The starting design is a 75-residue minibinder that rests a helix, a loop and a strand against demethylmenaquinone methyltransferase from Corynebacterium kroppenstedtii. All structures and binding outcomes here are predictions, with no affinity measurements behind them.

Target sequence: MARATLEKKPREVARMFDAVGKKYDLTNTVLTGGIDTLWRKATRKRLDPKPGEKVVDLAAGTGVSTAELSKSGALVVGCDFSLGMLKAGRHRNVPLVAGDGLNLPFADNTFDAATISFGLRNFGDTAAGLREIARVVKPGGRLTVCEFSTPVIPVFSTIYTEYLMRALPTVAKIVSSDPESYVYLAESIRAWPDQETLARIIQSAGWKEVGWRNLTGGIVALHSATKPR

Starting binder sequence: HEELIKEVREFLHEFFPPKRIKAMPGPLVILLNGEVYKLYVSPDDLAQEDIEGVTSLTLKLYDEDGNFLGVIKFN

The two are predicted to dock like this:
């Protein structure tokens, strides 16, 4: 299957994720040692969806986080460009929509909250994606962005970079049917902005009250923001 | 089935405005109750040039395999 380039063309990215389908969740758990579940839980706590609210889960993949968020009683809809990923999640009994994060099919001011986990780095235009998310969120509504980021502990930064650039692709070949997806992962994380730079991009896209919390020593950052009234 | 069409229509009403559906470059694809559906705007509605004033659409509902399932009048 084709590996997406860092230019992040939507069709190339969609084809890559179509290929990994059902094995994606297992491979990620193996590669993270199970920490990805903790990151997902932290995101849900920060977003804090409530019964009666409408929530969009962008880059939803197979709908794991969509299903987790739905436990709150909120009406949660997942959206992902990759039809293959959505089909792989059909057993979760959550509503999913195929869509382009840069041109979402949803109405203006529909959602009380939006979340995107481990997908924003794959958008071809980060700021445009964040503006489109702002369009579909109600004034006063909230956003969380969960993404790989820059470790804040110097020893972790050195060890993490060596792991990410040298060991991860090799380990992925052992445990995955599509290890090229994890080469792309490593390269896209390396190219991704740090916590403060991403916060500025979120603010430039029209969001206010932008802040972040480091997870696992900064390996992941959970940004939050509010759409102006 | 009439129950399916009602359920899809209700889902569409919750989130999707007619003008955004009409402006899409292809069908709206949804996964609902474990099944993939494709929703195409009728040829007559596609032929109309006005997108911003669109308040209703006729949608043709297909399953994943391309089988026609019915028509949804969406407003």
């Amino acid at each position: 299957m084709a590996r997406a380039t860092l230019e992040k063309k939507p069709r190339e990215v969609a084809r890559m994720f179509d290929a990994v389908g059902k094995k994606y969740d297992l491979t990620n758990t193996v590669l993270t040692g199970g920490i990805d579940t903790l990151w997902r839980k932290a995101t849900r706590k920060r977003l804090d969806p409530k019964p009666g609210e409408k929530v969009v889960d962008l880059a939803a993949g197979t709908g794991v986080s969509t299903a987790e968020l739905s436990k709150s009683g909120a009406l949660v809809v997942g959206c992902d460009f990759s039809l293959g990923m959505l089909k792989a999640g059909r057993h979760r009994n959550v509503p999913l929509v195929a869509g382009d994060g840069l041109n979402l099919p949803f109405a203006d001011n529909t959602f009380d909250a939006a979340t995107i986990s481990f997908g924003l780095r794959n958008f071809g235009d980060t700021a445009a994606g964040l503006r489109e998310i702002a369009r579909v969120v109600k004034p006063g509504g909230r956003l969380t962005v969960c993404e790989f980021s820059t470790p804040v502990i110097p020893v972790f930064s050195t060890i993490y970079t060596e792991y990410l650039m040298r060991a991860l692709p090799t380990v992925a070949k052992i445990v995955s049917s599509d290890p090229e997806s994890y080469v792309y992962l490593a390269e896209s994380i390396r190219a991704w902005p740090d916590q403060e730079t991403l916060a500025r991009i979120i603010q430039s896209a029209g969001w206010k009250e932008v802040g972040w919390r480091n997870l696992t020593g900064g390996i992941v950052a959970l940004h939050s923001a509010t759409k102006p009234r | 089935h009439e129950e399916l069409i009602k359920e899809v229509r209700e889902f569409l009403h919750e989130f999707f405005p007619p003008k955004r559906i009409k402006a899409m470059p292809g069908p709206l694809v949804i996964l609902l109750n474990g099944e993939v559906y494709k929703l195409y705007v009728s040829p007559d509605d596609l032929a109309q040039e006005d997108i911003e004033g669109v308040t209703s659409l006729t949608l043709k509902l297909y399953d994943e395999d391309g089988n026609f399932l019915g028509v949804i009048k969406f407003n």

The binder's Phe11, Phe15 and Phe16 cover a hydrophobic patch that includes the target's Val77, Val97 and Phe106. Binder Val29 and Leu31 pair backbone to backbone with target Ala98 and Leu96. Binder Glu14 forms a salt bridge with target Lys54, as binder Glu64 does with target Lys87 and Arg90. Each round changes the parent sequence, meaning the best binder so far.

## Round 1

What happens with Pro17 to Asp and Asn33 to Gly? The proline lies against the target's Phe106 and Ala107, while the asparagine grazes target Asn93.

Result: Predicted affinity rises sharply, and this becomes the parent sequence. Asp17 keeps the Ala107 contact, and Gly33 still grazes Asn93. Binder Arg20 trades its hydrogen bonds and its salt bridge to target Glu132 for a bridge to target Asp108. Glycine may let its loop turn more easily, but neither change can be credited alone.

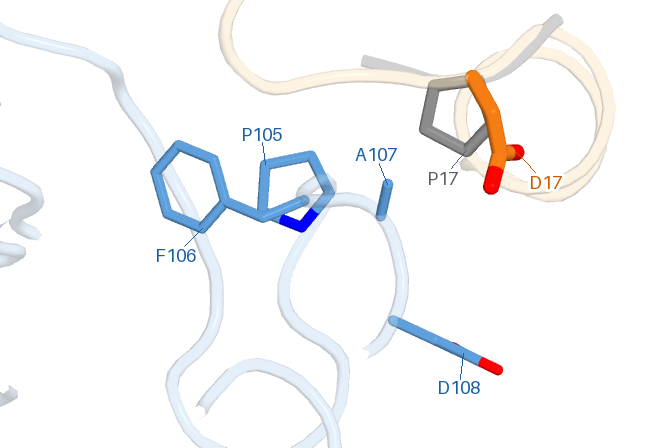
Pro17 to Asp, with the old side chain in gray, the new in orange, and target Pro105, Phe106, Ala107 and Asp108 in blue. Throughout, dashed lines are the polar contacts of just the one model drawn; some don't hold up in repeat predictions, and the text doesn't count them.

## Round 2

How do Arg20 to Met and Gly34 to Glu fare? The arginine pairs with target Asp108 but also lies against the like-charged target Arg135. The glycine brushes target Arg90 and Asn93.

Result: The variant scores about level with the parent sequence, which stays. Met20 touches Arg135, and the Glu34 backbone hydrogen-bonds to Arg90. Losing an attraction and a repulsion together may roughly cancel.

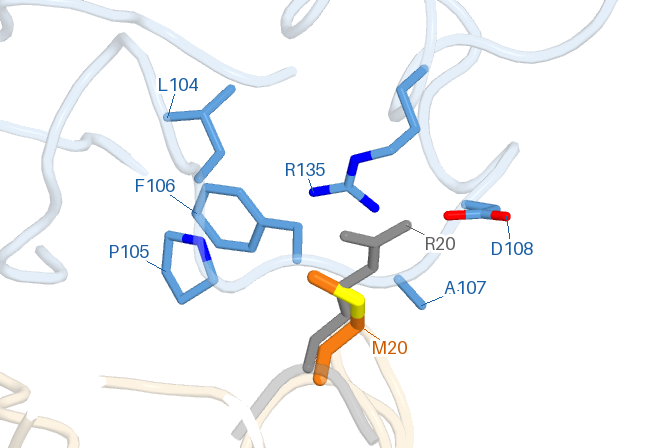
Arg20 to Met, with target residues including Asp108 and Arg135.

## Round 3

What follows from Phe16 to Trp with Arg20 to Gln? The phenylalanine sits on target Val97, Pro105 and Phe106, and the arginine meets target Asp108 and Arg135.

Result: The predicted effect is strongly negative, and both changes are dropped. Trp16 keeps those neighbors and hydrogen-bonds to the Pro105 backbone, while Gln20 bonds to the Phe106 backbone. However, binder Asp17, Leu28 and Leu32 lose contacts. The larger ring may displace them, though the glutamine could contribute.

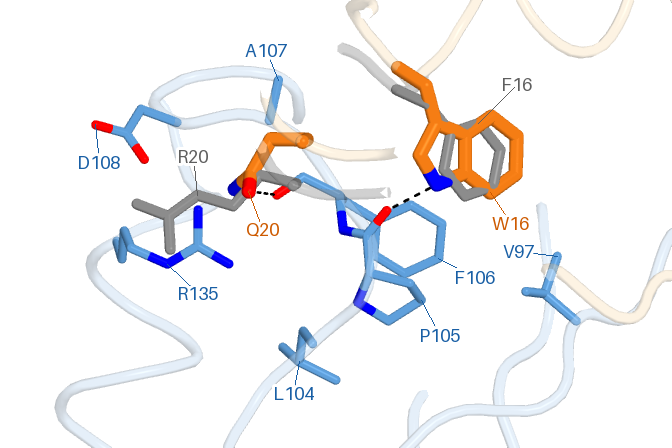
Phe16 to Trp and Arg20 to Gln, near target Val97, Pro105, Phe106 and Asp108.

## Round 4

Where do Ile21 to Val and Asp44 to Glu leave the design? Both sit in helices, without lasting contact with the target.

Result: It scores slightly above the parent sequence and replaces it. Neither new residue steadily touches the target, so contacts do not explain the small gain.

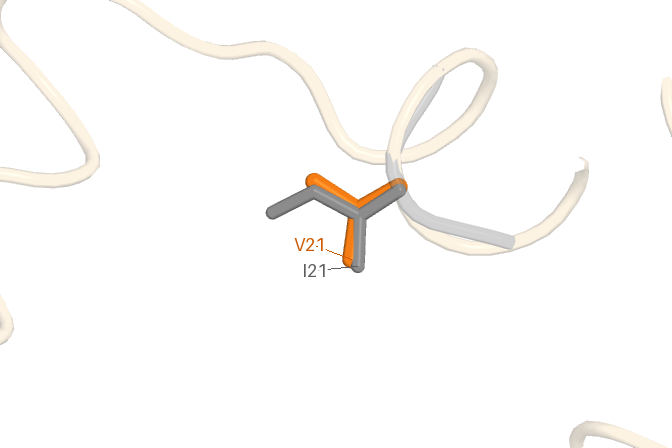
Ile21 to Val, with no target residue near enough to show.

## Round 5

What is the effect of Phe16 to Glu and Val29 to Phe? Phe16 covers target Val97, Pro105 and Phe106, and Val29 rests on target Ala98, its backbone partner.

Result: Predicted affinity falls steeply, so the parent sequence stands. Phe29 keeps the pairing and reaches target Leu83, but Glu16 loses Val97, and the binder's first helix loosens its hold on target Lys54. Placing a charge on a hydrophobic patch is a likely cost, although it is not tested alone.

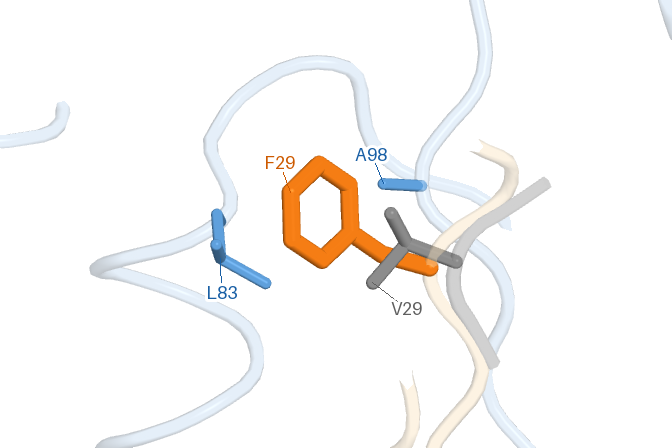
Val29 to Phe beside target Leu83 and Ala98.

## Round 6

What about Phe15 to Met with Leu32 to Ile? The ring contacts target Lys54, Leu75, Val77, Phe106 and Phe111, and the leucine touches target Pro95.

Result: The predicted effect is about neutral, and neither change is kept. Met15 retains Leu75, Val77, Phe111 and a backbone bond to target Ala107, and adds target Thr110. Ile32 loses Pro95. A flexible hydrophobic chain seems able to cover much of the ring's site.

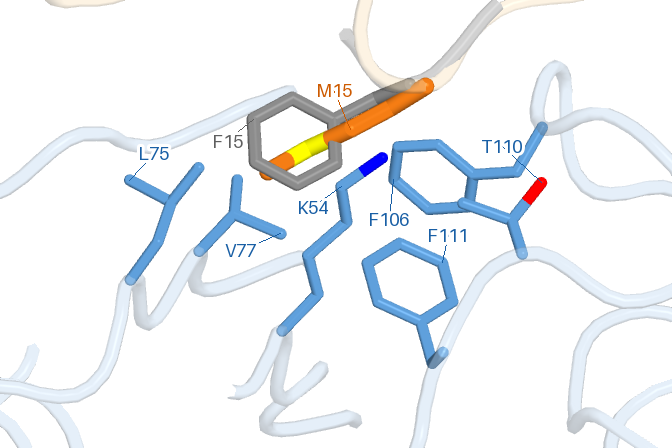
Phe15 to Met among target Lys54, Leu75, Val77, Phe106, Thr110 and Phe111.

## Round 7

How does the design respond to Glu14 to Phe and Asp17 to Trp? The glutamate bridges to target Lys54 and touches target Leu75, while the aspartate rests on target Ala107.

Result: It scores below the parent sequence and is set aside. Phe14 keeps Leu75 and a backbone bond to Lys54 but cannot form the salt bridge. Trp17 touches Ala107 and target Asp108. Bulky rings may suit these partly charged surroundings poorly.

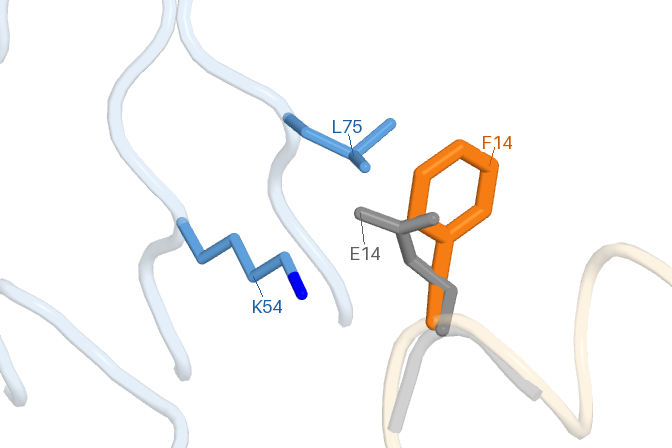
Glu14 to Phe next to target Lys54 and Leu75.

## Round 8

What do Val29 to Thr and Gln48 to Asp do? The valine pairs with and leans on target Ala98, and the glutamine has no regular target partner.

Result: Predicted affinity is essentially unchanged, and the parent sequence stays. Thr29 preserves the pairing and also touches target Leu83. Threonine branches like valine and probably suits the strand similarly.

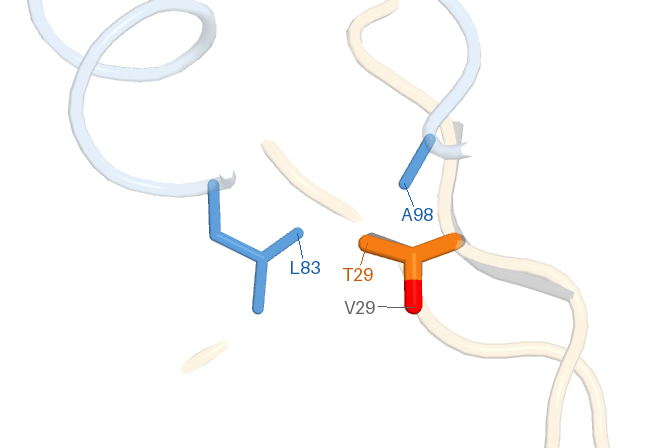
Val29 to Thr with target Leu83 and Ala98.

## Round 9

What comes of Arg20 to Phe and Ile30 to Trp? The arginine meets target Asp108 and Arg135, and the isoleucine sits on target Val97.

Result: The predicted effect is negative, and the pair is dropped. Phe20 touches target Pro105 and Arg135, without the salt bridge. Trp30 stays on Val97, but binder Phe11 loses both that residue and target Val77. The tryptophan may crowd Phe11, though its share is uncertain.

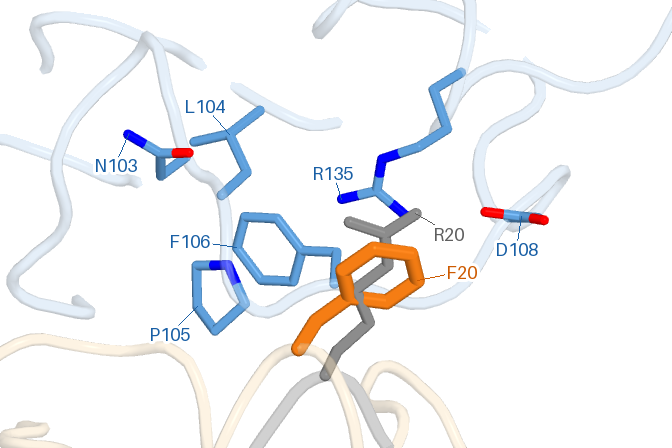
Arg20 to Phe, with target residues including Pro105, Asp108 and Arg135.

## Round 10

How do Leu31 to Ile and Lys60 to Leu compare with the parent sequence? Leu31 contacts target Leu86, Arg90 and Leu96, whereas Lys60 makes no lasting contact.

Result: Predicted affinity rises, giving a new parent sequence. Ile31 keeps both leucines and its backbone pairing but leaves Arg90, which forms a salt bridge with binder Glu35. Leu60 stays off the interface. Either change might steady its own strand, and the contacts do not settle which matters.

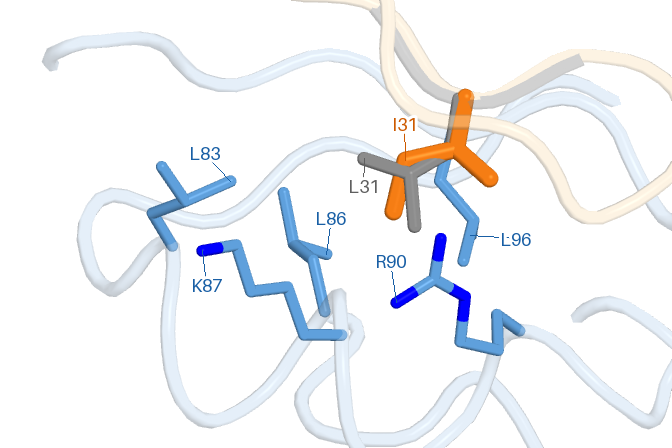
Leu31 to Ile, near target Leu86, Arg90 and Leu96.

## Round 11

What happens when Val29 to Thr comes with Leu57 to Ile? The valine now touches target Leu83 while pairing with target Ala98, and the leucine is off the interface.

Result: The variant scores about the same and is not kept. Thr29 loses Leu83 but holds the backbone bond, suggesting that the pairing matters more than this side-chain contact.

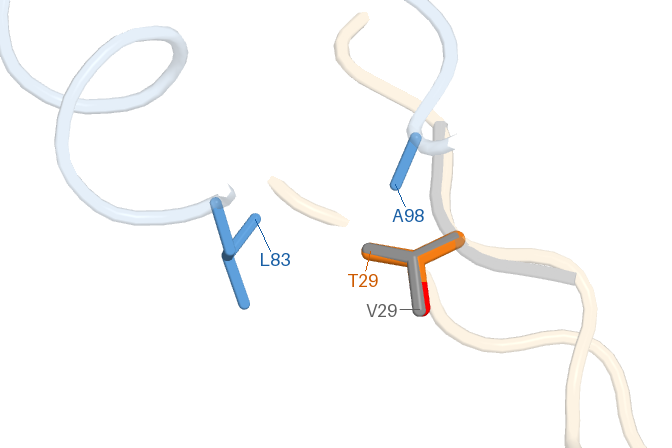
Val29 to Thr alongside target Leu83 and Ala98.

## Round 12

What is the effect of Asp17 to His and Glu64 to Thr? The aspartate touches target Ala107, and the glutamate bridges to target Lys87 and Arg90.

Result: Predicted affinity holds roughly steady, leaving the parent sequence in place. His17 keeps Ala107, while Thr64 has no stable target contact. The salt bridges from position 64 appear dispensable, unless the histidine offsets their loss.

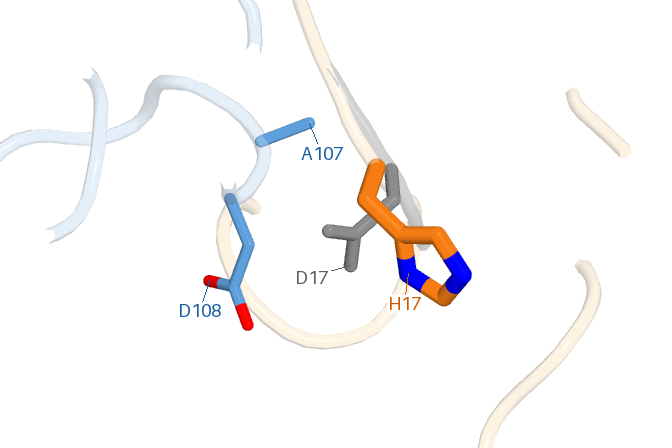
Asp17 to His beside target Ala107 and Asp108.

## Round 13

How do Glu14 to Asp and Gly53 to Asp fare? The glutamate contacts target Lys54 and Leu75, and the glycine lies off the interface.

Result: The predicted effect is negligible, and neither is carried forward. Asp14 loses the salt bridge but retains Leu75 and the backbone bond to Lys54. This suggests that the lost bridge alone does not explain round 7.

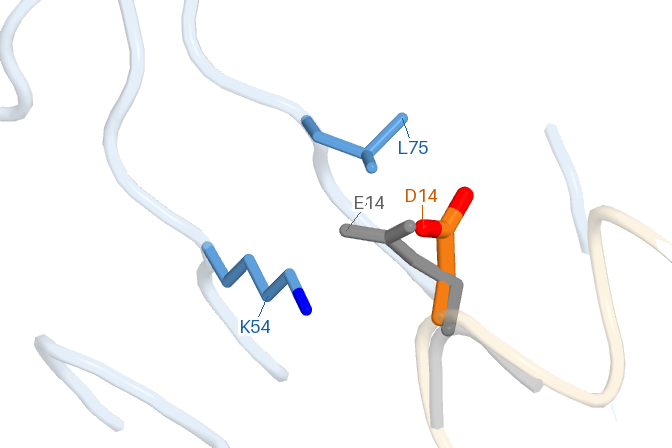
Glu14 to Asp with target Lys54 and Leu75.

## Round 14

What follows from Asp17 to Val and Glu64 to Arg? Asp17 rests on target Ala107, and Glu64 pairs with the positive target residues Lys87 and Arg90.

Result: This variant scores below the parent sequence, which stays. Val17 keeps Ala107, but Arg64 puts a positive charge near Arg90, and binder Glu35 loses its bridge there. Since threonine is tolerated at position 64, repulsion is a plausible cause, though the valine may contribute.

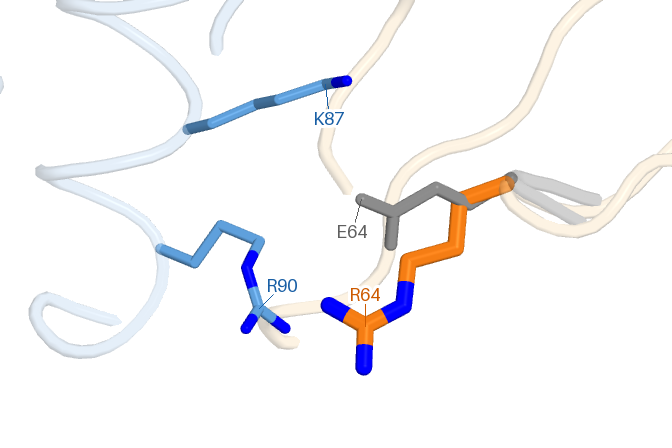
Glu64 to Arg near target Lys87 and Arg90.

## Round 15

What about Gly33 to Ser with Gly34 to Ile? Gly33 skims target Asn93, and the Gly34 backbone now hydrogen-bonds to target Arg90.

Result: Predicted affinity falls sharply, and the glycines stay. Both new residues only brush the target, the Arg90 bond disappears, and binder Glu14 and Phe15 lose contacts. The loop may need glycine at position 33 or resist a branched residue at 34, where glutamate is tolerated in round 2.

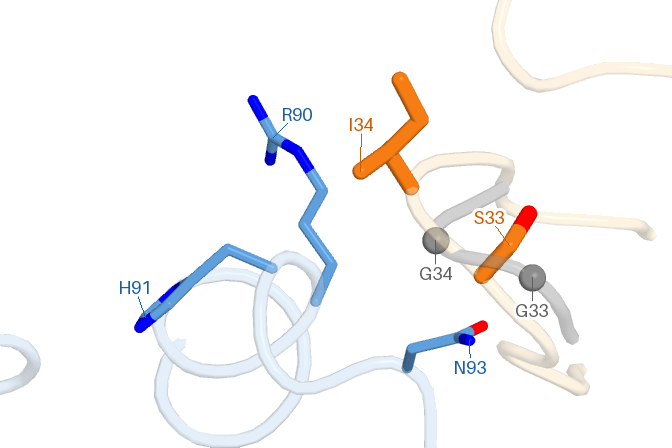
Gly33 to Ser and Gly34 to Ile by target Arg90, His91 and Asn93.

## Round 16

Where do Leu57 to Ile and Phe74 to Asn leave the design? Both are strand positions without steady target partners.

Result: It scores roughly even with the parent sequence, which is retained. Both new residues remain off the interface, and the contact shifts elsewhere seem to have little net effect.

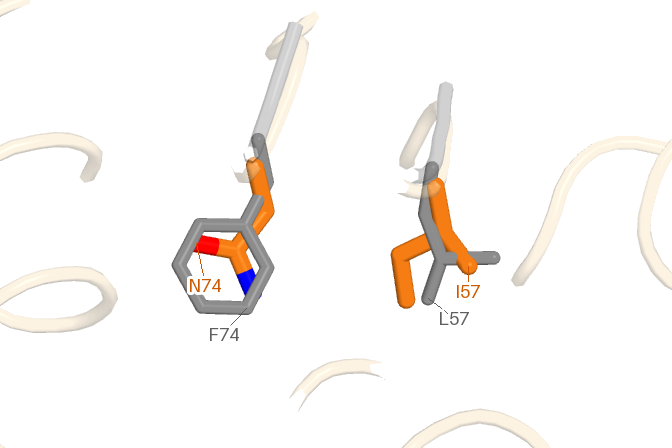
Leu57 to Ile and Phe74 to Asn, with no target residue close enough to draw.

## Round 17

What do Asp17 to His and Ile31 to Leu do together? The aspartate touches target Ala107, and the isoleucine lies on target Leu86 and Leu96.

Result: Predicted affinity hardly moves, and the parent sequence stands. His17 keeps Ala107. Leu31 exchanges Leu86 for target Arg90 and still pairs with Leu96. Either side chain seems to serve at position 31, which hints, without proof, that Leu60 contributes to the gain in round 10.

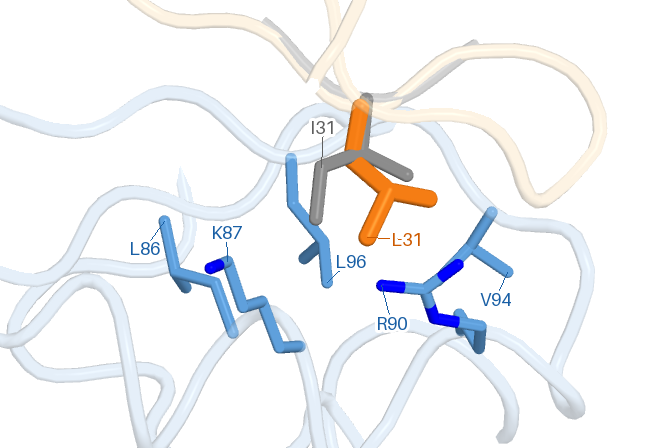
Ile31 to Leu, with target residues including Leu86, Arg90 and Leu96.

## The design and its target

The best design overall comes from round 10 and scores far above the start in predicted affinity. It carries Pro17 to Asp, Ile21 to Val, Leu31 to Ile, Asn33 to Gly, Asp44 to Glu and Lys60 to Leu.

Final binder sequence: HEELIKEVREFLHEFFDPKRVKAMPGPLVIILGGEVYKLYVSPEDLAQEDIEGVTSLTLLLYDEDGNFLGVIKFN

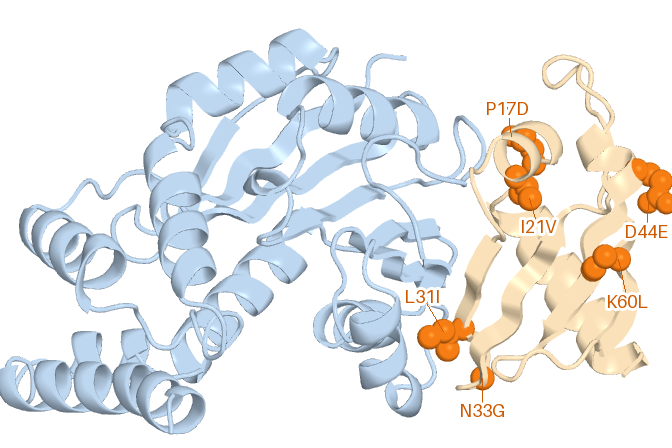
The final complex, with the target in pale blue, the binder in pale orange and side chains that differ from the start as orange spheres.

The predictions favor a binder that covers the target's Val77, Val97, Pro105 and Phe106 with hydrophobic side chains of fitting size: phenylalanine at binder positions 11 and 16, phenylalanine or methionine at 15, and isoleucine at 30. They also favor a strand paired with target Leu96 and Ala98, with valine or threonine at binder position 29 and isoleucine or leucine at 31, followed by a loop with glycines at 33 and 34. The salt bridges from binder Glu14, Arg20 and Glu64 suit the nearby target charges, yet each can be lost at little predicted cost.

The predictions disfavor variants with tryptophan or glutamate at binder position 16, large rings at 14 and 17 or at 20 and 30, a positive charge at 64, or serine and isoleucine replacing the loop glycines. Because every change comes with a partner, these preferences for individual positions remain inferences.